A cysteine lies within the surface explored here, at the position where ubiquitin-conjugating enzymes typically carry ubiquitin. The target is a UBC core domain-containing protein from Nematocida, and the binder is an 81-residue minibinder that began with its third and fourth helices against that surface.

Target: MNSEQRILQERENWRKDRPFGFVAKPQMRKDKTLDLFNWICTIPGPEGSPFFGQDLSLKIEFLSSYPTSPPVVKFVQNIFHPNVYNDGYICLDLLDHAWSPSLNIKTILLAVQTLLAEPNIDSPANVKAANLYTQKPGEYNSIAIKRLSVKRKASQIGQ

Starting binder: SDNASPEEIAKEIEEILALAEPDPKRRARLRKILLRKAKSKMVKTLLRKYRFVKRTGFNPIYLPLFKHHAQATFEFLLQQE

Backbone model:
Amino acid sequence: MNSEQRILQERENWRKDRPFGFVAKPQMRKDKTLDLFNWICTIPGPEGSPFFGQDLSLKIEFLSSYPTSPPVVKFVQNIFHPNVYNDGYICLDLLDHAWSPSLNIKTILLAVQTLLAEPNIDSPANVKAANLYTQKPGEYNSIAIKRLSVKRKASQIGQ
Amino acid sequence: SDNASPEEIAKEIEEILALAEPDPKRRARLRKILLRKAKSKMVKTLLRKYRFVKRTGFNPIYLPLFKHHAQATFEFLLQQE
């Protein structure tokens, strides 16, 4: 099964059995064709995190070698979190060394949701966020909430 | 694999430093820290992510993500010293 056929199968499976509150769909190109290799997704912020009550937007880019290769996953919003880089890319083991072709869009989105509530301090992507999460959790929560209301600059989104 | 010899780990650390830390003084300092903490979860994670990007042939999609991770790890470790 080639990458396109696998992504189409995942789209059909998603339509039949999506987790409540999640959205995942291919983006539209300027010529109004579907861009099957670039998806826009929404994750409900998990309970027990500063993101609870928010809908978090992210993009998934599939490479031509998918599912052999992991996709690249990036938040569109300004997420202050120990495992999210300043440009929105996500540091998560399933997206590199722990990737398996048996993983899919649903498992990725559920894992990202869990990560938002359960940061991995041993894999820092944002050192300030990691230090605050461990040392000053009230300040961490306050900054994470405040950052969601601040739009990221266009140049940062394009990285 | 996680079963790399001490010699293989030391070689990997040198390769990571060459990729992600241009300053010779910081490289020397980080080398000592990384070798001392080679069995820690943080350094094991760094090595696992390095082995991934190496397996991809340093794919230009993944390599910058690894460099960001390595640099964040270095900053975190240097602040603890």

All structures and binding effects described here were computed, not observed in an experiment. Each trial altered the reference, meaning the best binder so far, and was compared with it.

## Trial 1: Position 68

The first substitution was histidine 68 to glutamine, on helix 4, where the histidine rested against the target's Tyr85. The variant was predicted to bind more tightly and became the reference. Glutamine kept the tyrosine contact and added a hydrogen bond to the target's Asp87, probably because its flexible amide could reach the carboxylate.

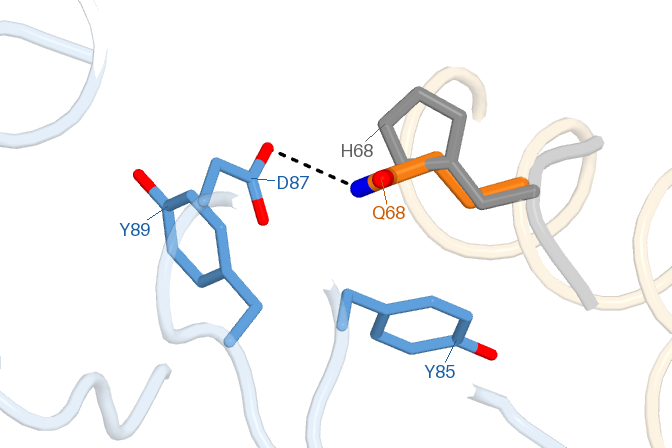
Histidine 68 to glutamine beside Tyr85, Asp87 and Tyr89, with the old side chain gray, the new one orange and target residues blue. Each close-up shows one of several predicted models, with close polar atoms joined by dashes; the text counts only contacts that most of the models share.

## Trial 2: Position 52

Phenylalanine 52 to arginine replaced a helix 3 ring that lay against the target's Pro70, Asp96 and His97. Predicted affinity was much lower. Arginine kept those neighbors and even hydrogen-bonded to the Asp96 backbone, so the contacts do not explain the drop. A flat, nonpolar ring may simply fit better there.

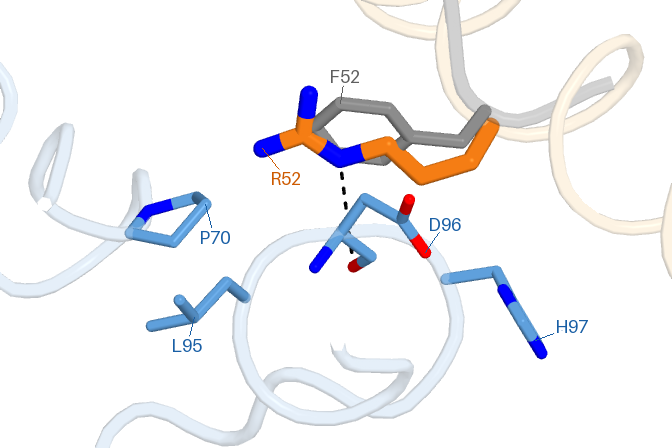
Phenylalanine 52 to arginine near the target's Pro70, Asp96 and His97.

## Trial 3: Positions 25, 27, 64 and 76

This trial combined lysine 25 to glutamate and arginine 27 to lysine on helix 2 with proline 64 to lysine and phenylalanine 76 to methionine on helix 4. Only the phenylalanine had steady target contacts, with Pro124 and Val127. The set was predicted to stabilize the complex, and all four substitutions were carried forward.

The binder's Lys64 formed a salt bridge with the target's Asp87, while Met76 kept the ring's partners and also reached Ala130. Elsewhere, binder Thr45 met target Ser123, Tyr62 met Ser69, and His69 hydrogen-bonded to the Pro124 backbone. The helix 2 positions stayed out of contact. Charge pairing and a more adaptable nonpolar side chain could both have helped, but neither was tested alone.

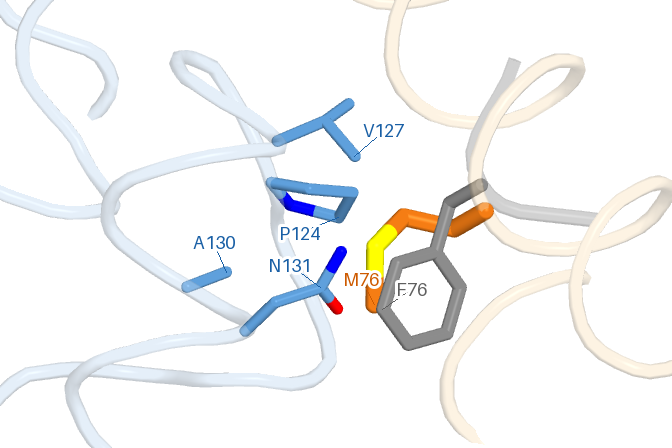
Phenylalanine 76 to methionine near the target's Pro124, Val127 and Ala130.

## Trial 4: Positions 41, 49, 52 and 65

Next came lysine 41 to arginine, lysine 49 to alanine, phenylalanine 52 to glutamine and leucine 65 to glutamine. On the target, the first lysine touched Asp122, the second touched His97 and formed a salt bridge with Asp96, the phenylalanine covered its Pro70 patch, and the leucine met Tyr89.

The variant was predicted to bind far worse. Arg41 gained a salt bridge to the target's Asp122, but Ala49 lost the one to Asp96, Gln52 left Pro70, and Gln65 only grazed Tyr89. Those losses probably outweighed the gain.

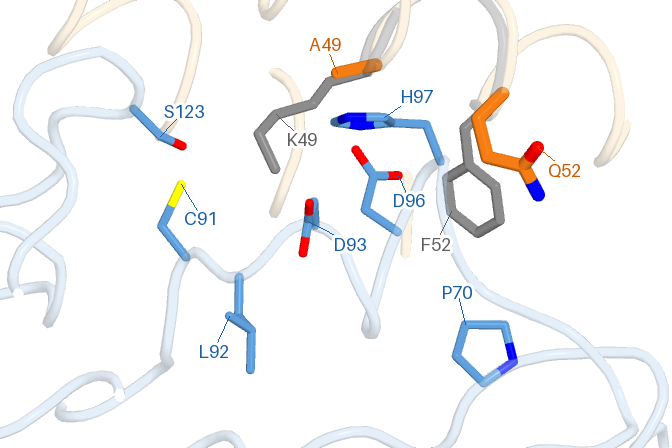
Lysine 49 to alanine and phenylalanine 52 to glutamine near the target's Pro70, Asp96 and His97.

## Trial 5: Positions 27, 42, 58 and 76

Lysine 27 to arginine and phenylalanine 58 to tyrosine, both without steady target contacts, accompanied methionine 42 to glutamine and methionine 76 to glutamine. Both methionines touched the target's Pro124, the first also Asp122 and the second Val127 and Ala130.

This combination was predicted to bind more weakly. Gln42 lost the proline, and Gln76 gave up Val127 and Ala130 while hydrogen-bonding to the target's Ile121 backbone. Polar amides may be poor covers for this nonpolar patch.

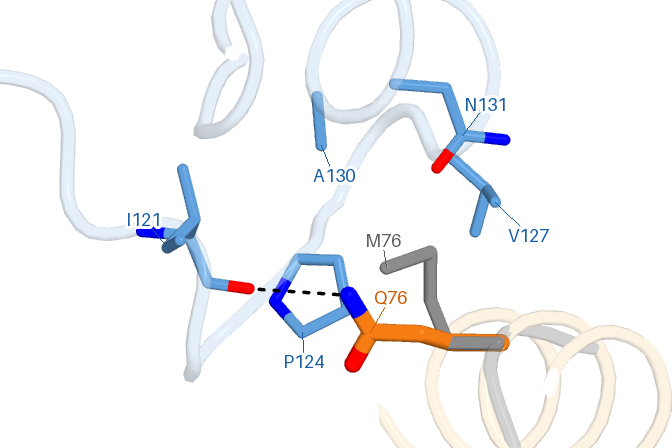
Methionine 76 to glutamine near the target's Ile121, Pro124, Val127 and Ala130.

## Trial 6: Positions 48, 49, 52 and 75

Arginine 48 to phenylalanine, lysine 49 to methionine and phenylalanine 52 to leucine changed residues gathered around the target's His97, while glutamate 75 to aspartate shortened one touching Val127. Together they were predicted to be severely damaging. The binder could not be placed reliably, so any cause is conjecture, though methionine cannot form lysine's salt bridge.

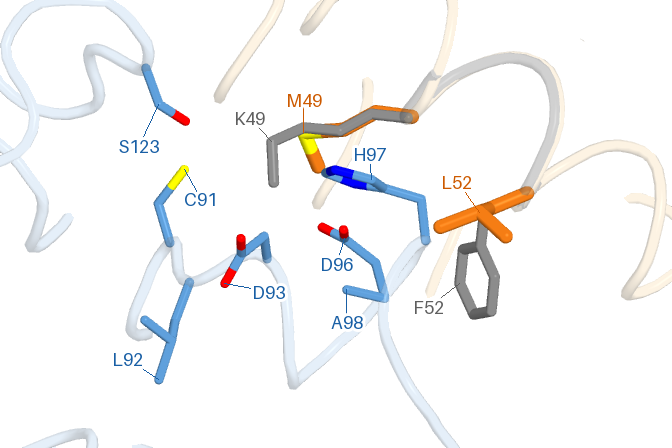
Lysine 49 to methionine and phenylalanine 52 to leucine, laid onto the earlier pose near the target's Asp96 and His97.

## Trial 7: Position 49

Lysine 49 to glutamine exchanged the charged partner of the target's Asp96 for a neutral amide. On its own, this was predicted to destabilize the complex greatly. The salt bridge vanished, and glutamine merely brushed the target's Cys91, Asp96, His97 and Ser123. Polarity without charge seemed insufficient.

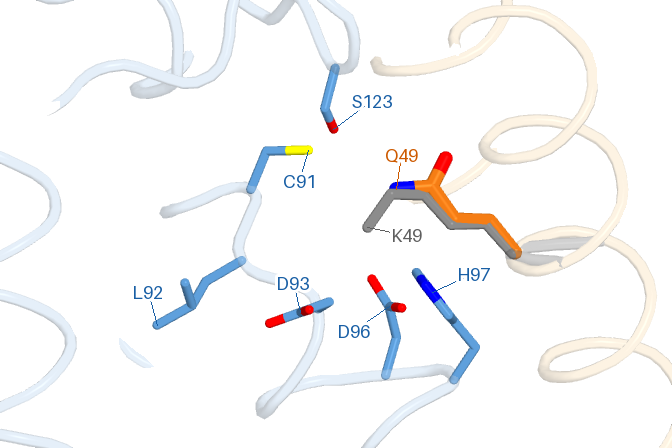
Lysine 49 to glutamine near the target's Cys91, Asp96 and His97.

## Trial 8: Positions 49, 61, 69 and 76

Lysine 49 to asparagine came with isoleucine 61 to valine, histidine 69 to glutamine and methionine 76 to valine. The old residues engaged, respectively, the target's Asp96 and His97, Leu63, Tyr85 and the Ser123 loop, and the Val127 patch. Predicted affinity was far lower, and no dependable binding arrangement emerged. Losing the charge at position 49 was a plausible contributor.

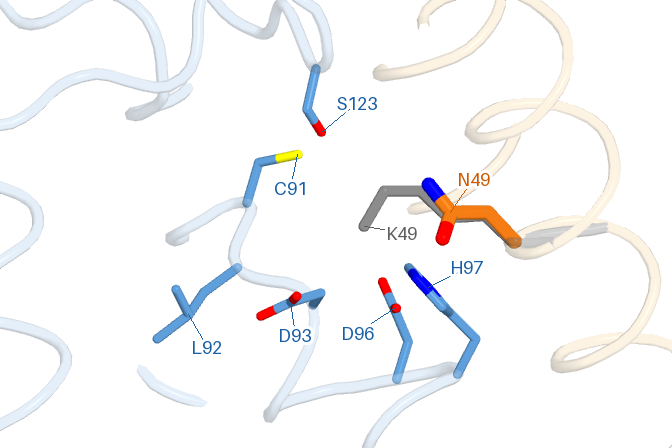
Lysine 49 to asparagine, laid onto the earlier pose near the target's Asp96 and His97.

## Trial 9: Position 65

Leucine 65 to glutamate put an acid where helix 4 leaned on the target's Tyr89. The binder was predicted to bind much more weakly, and its position became uncertain. A carboxylate would probably be costly to bury against that ring, especially with the target's Asp87 in the same loop.

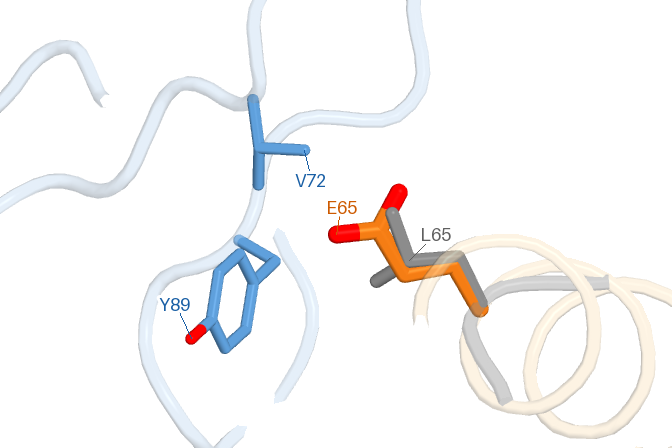
Leucine 65 to glutamate, laid onto the earlier pose near the target's Val72 and Tyr89.

## Trial 10: Position 42

Methionine 42 to glutamate altered the helix 3 residue lying across the target's Asp122 and Pro124. The substitution was predicted to be highly damaging. Glutamate sat close to the like-charged Asp122, and the binder's Thr45, His69 and Ala72 lost contacts with the same loop. Repulsion and lost nonpolar cover likely acted together.

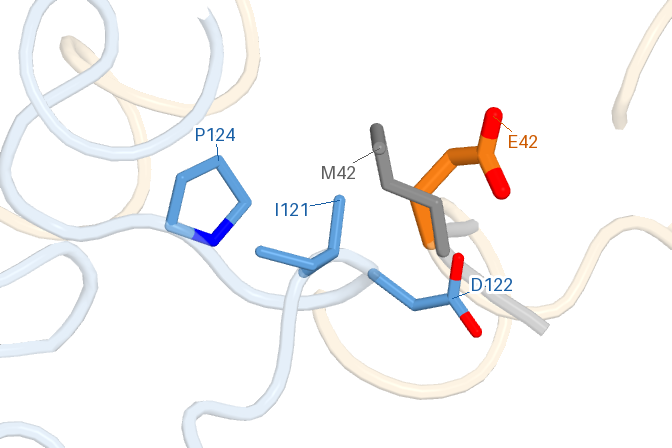
Methionine 42 to glutamate beside the target's Asp122 and Pro124.

## Trial 11: Position 72

Alanine 72 to tryptophan enlarged a helix 4 residue nestled against the target's Pro124 and Ala125. The result was predicted to bind much worse. Tryptophan touched Val127 instead, and the binder's Met42 and Thr45 lost their hold on the target, suggesting that the bulky ring wedged the surfaces apart.

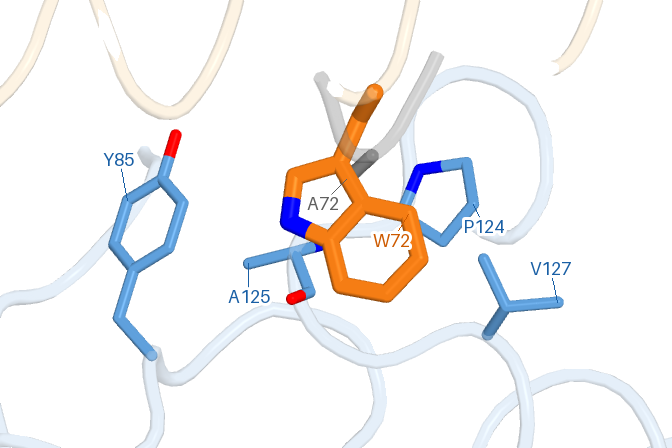
Alanine 72 to tryptophan near the target's Pro124, Ala125 and Val127.

## Trial 12: Positions 41, 48, 55 and 65

Lysine 41 to methionine, arginine 48 to methionine and arginine 55 to glycine were joined by leucine 65 to glutamate. The lysine had touched the target's Asp122, the arginines His97 (Arg55 only faintly), and the leucine Tyr89. Predicted affinity was far lower, with no trustworthy placement. Since Glu65 had done similar harm alone, little could be learned about its companions.

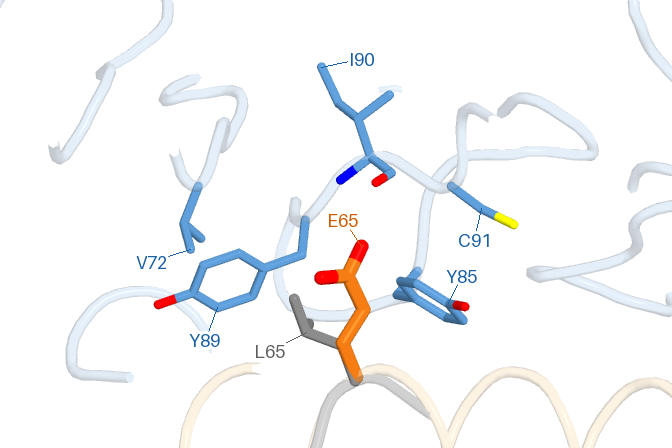
Leucine 65 to glutamate, laid onto the earlier pose near the target's Tyr85, Tyr89 and Cys91.

## Trial 13: Position 69

Histidine 69 to lysine replaced a helix 4 residue that touched the target's Tyr85 and Ser123 and hydrogen-bonded to Tyr85 and the Pro124 backbone. It was predicted to destabilize the complex substantially. Lysine reached the target's Cys91 and added hydrogen bonds to Ser123, but the binder's Met42 and Ala72 slipped off Pro124. The extra bonds perhaps could not repay burying a charge and loosening that packing.

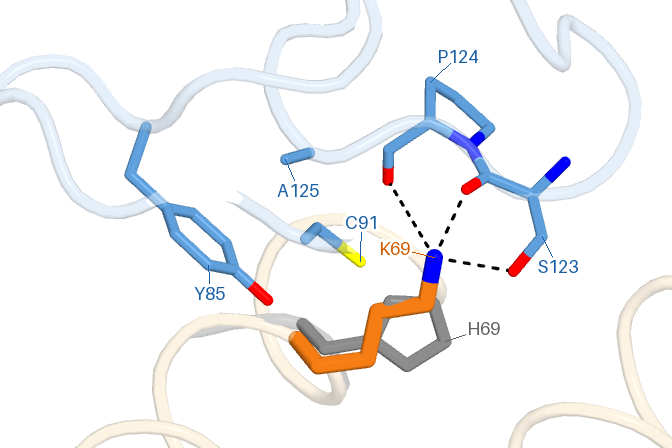
Histidine 69 to lysine among the target's Tyr85, Cys91, Ser123 and Pro124.

## Trial 14: Position 52

Phenylalanine 52 to leucine put a smaller nonpolar side chain in place of the ring spanning the target's Pro70, Asp96 and His97. This variant was predicted to bind far more weakly. Leucine retained only Asp96, and other contacts faded across the interface. Alongside the arginine result, this suggested that the site needs the ring's breadth as well as its hydrophobicity.

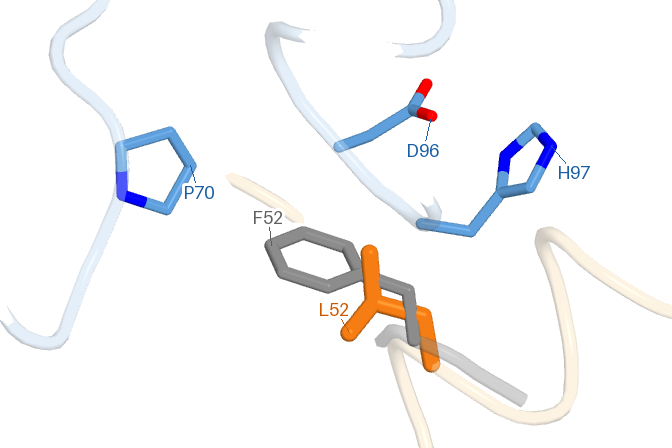
Phenylalanine 52 to leucine near the target's Pro70, Asp96 and His97.

## Trial 15: Position 72

Alanine 72 to valine added modest bulk beside the target's Pro124 and Ala125. It was predicted to be tolerated, with no clear gain, so alanine stayed. Valine kept both neighbors and added the target's Tyr85, while the binder's Met42, Thr45 and His69 lost some contacts. There appeared to be room for a small branch, though not for tryptophan.

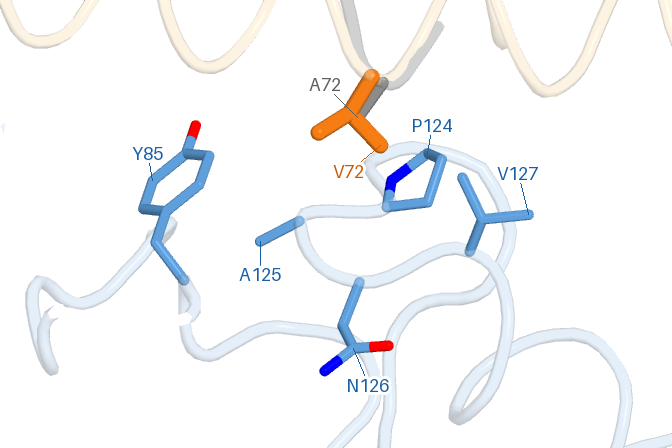
Alanine 72 to valine near the target's Tyr85, Pro124 and Ala125.

## Trial 16: Positions 49, 52, 55 and 72

Lysine 49 to arginine, phenylalanine 52 to lysine and arginine 55 to threonine changed the face meeting the target's Asp96 and His97, and alanine 72 to valine returned beside Pro124. The group was predicted to bind far worse and could not be positioned with confidence. Losing the binder's Phe52 was a likely factor, given its earlier single substitutions.

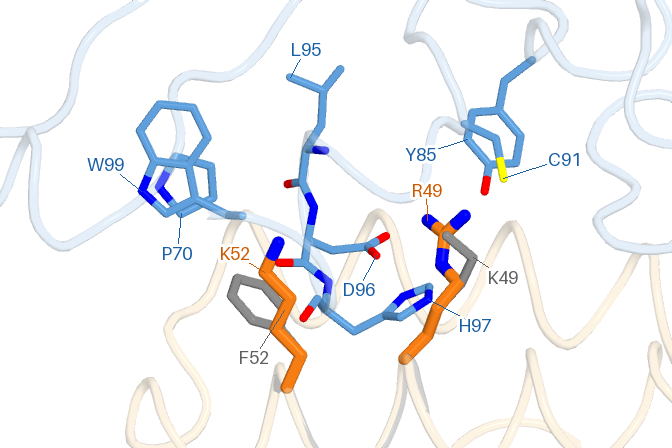
Lysine 49 to arginine and phenylalanine 52 to lysine, laid onto the earlier pose near the target's Pro70, Asp96 and His97.

## Trial 17: Position 49

Lysine 49 to arginine was then tried alone, at the residue touching the target's Asp96 and His97. Predicted affinity was essentially unchanged, and the reference kept lysine. Arginine preserved both contacts and the salt bridge. Set against glutamine, this pointed to a long, positive side chain as the requirement.

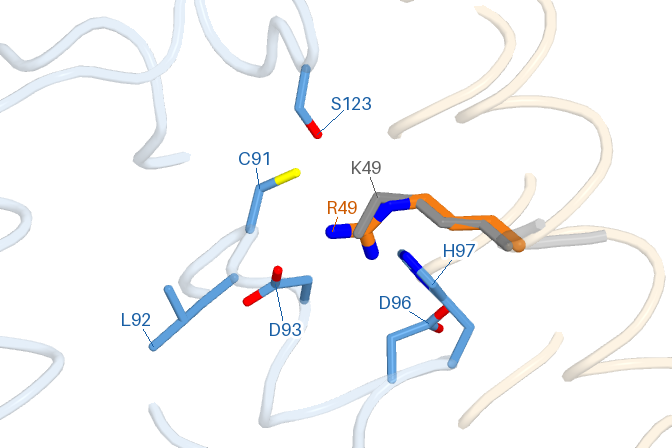
Lysine 49 to arginine near the target's Asp96 and His97.

## Trial 18: Positions 42, 48, 61 and 62

Methionine 42 to aspartate and arginine 48 to glutamine changed residues touching the target's Asp122 loop and His97. Isoleucine 61 to tyrosine and tyrosine 62 to tryptophan changed a pair resting on its Leu63, with Tyr62 also touching Ser69 and hydrogen-bonding to the Pro70 backbone.

The combination was predicted to be very damaging. Gln48 and Tyr61 gained hydrogen bonds to the target's His97 and Glu61, but Leu63 lost these neighbors, the Pro70 bond disappeared, and Asp42 scarcely reached the target. The acid at position 42 recalled trial 10, although blame could not be assigned.

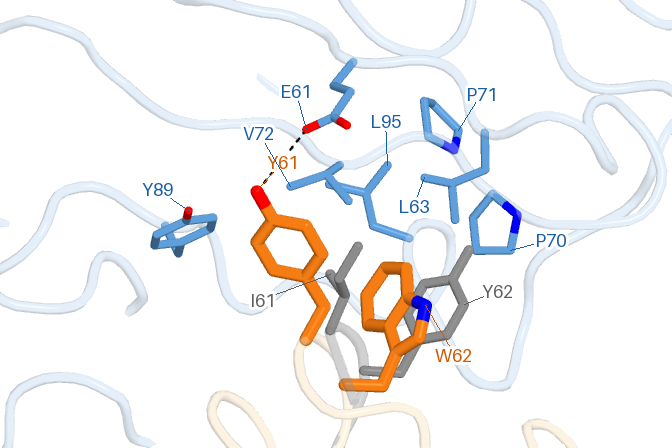
Isoleucine 61 to tyrosine and tyrosine 62 to tryptophan near the target's Glu61, Leu63, Pro70 and Val72.

## The final design

The best design was the reference from trial 3, carrying histidine 68 to glutamine, lysine 25 to glutamate, arginine 27 to lysine, proline 64 to lysine and phenylalanine 76 to methionine. It was predicted to bind far more tightly than the starting binder, with a confidently modelled interface.

Final binder: SDNASPEEIAKEIEEILALAEPDPERKARLRKILLRKAKSKMVKTLLRKYRFVKRTGFNPIYLKLFKQHAQATFEMLLQQE

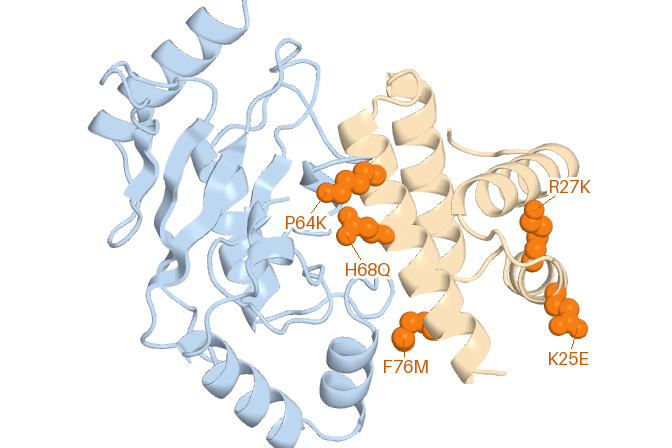
The final complex, with the target pale blue, the binder pale orange and side chains that differ from the start as orange spheres.

## What this target wants

On helix 3, the predictions favored lysine or arginine at 49 to pair with the target's Asp96, phenylalanine at 52 across Pro70 and His97, and methionine at 42 over Pro124. On helix 4, they favored leucine at 65 against the target's Tyr89, glutamine at 68 bonding to Asp87, histidine at 69, and alanine or valine at 72. The binder's Lys64 and Met76 had support only as part of a group, and its Ile61 and Tyr62 were never varied alone.

The predictions argued against acids at binder positions 42 and 65, a neutral residue at 49, lysine at 69, great bulk at 72 and removing the ring at 52. New hydrogen bonds or salt bridges looked useful only when the existing packing survived.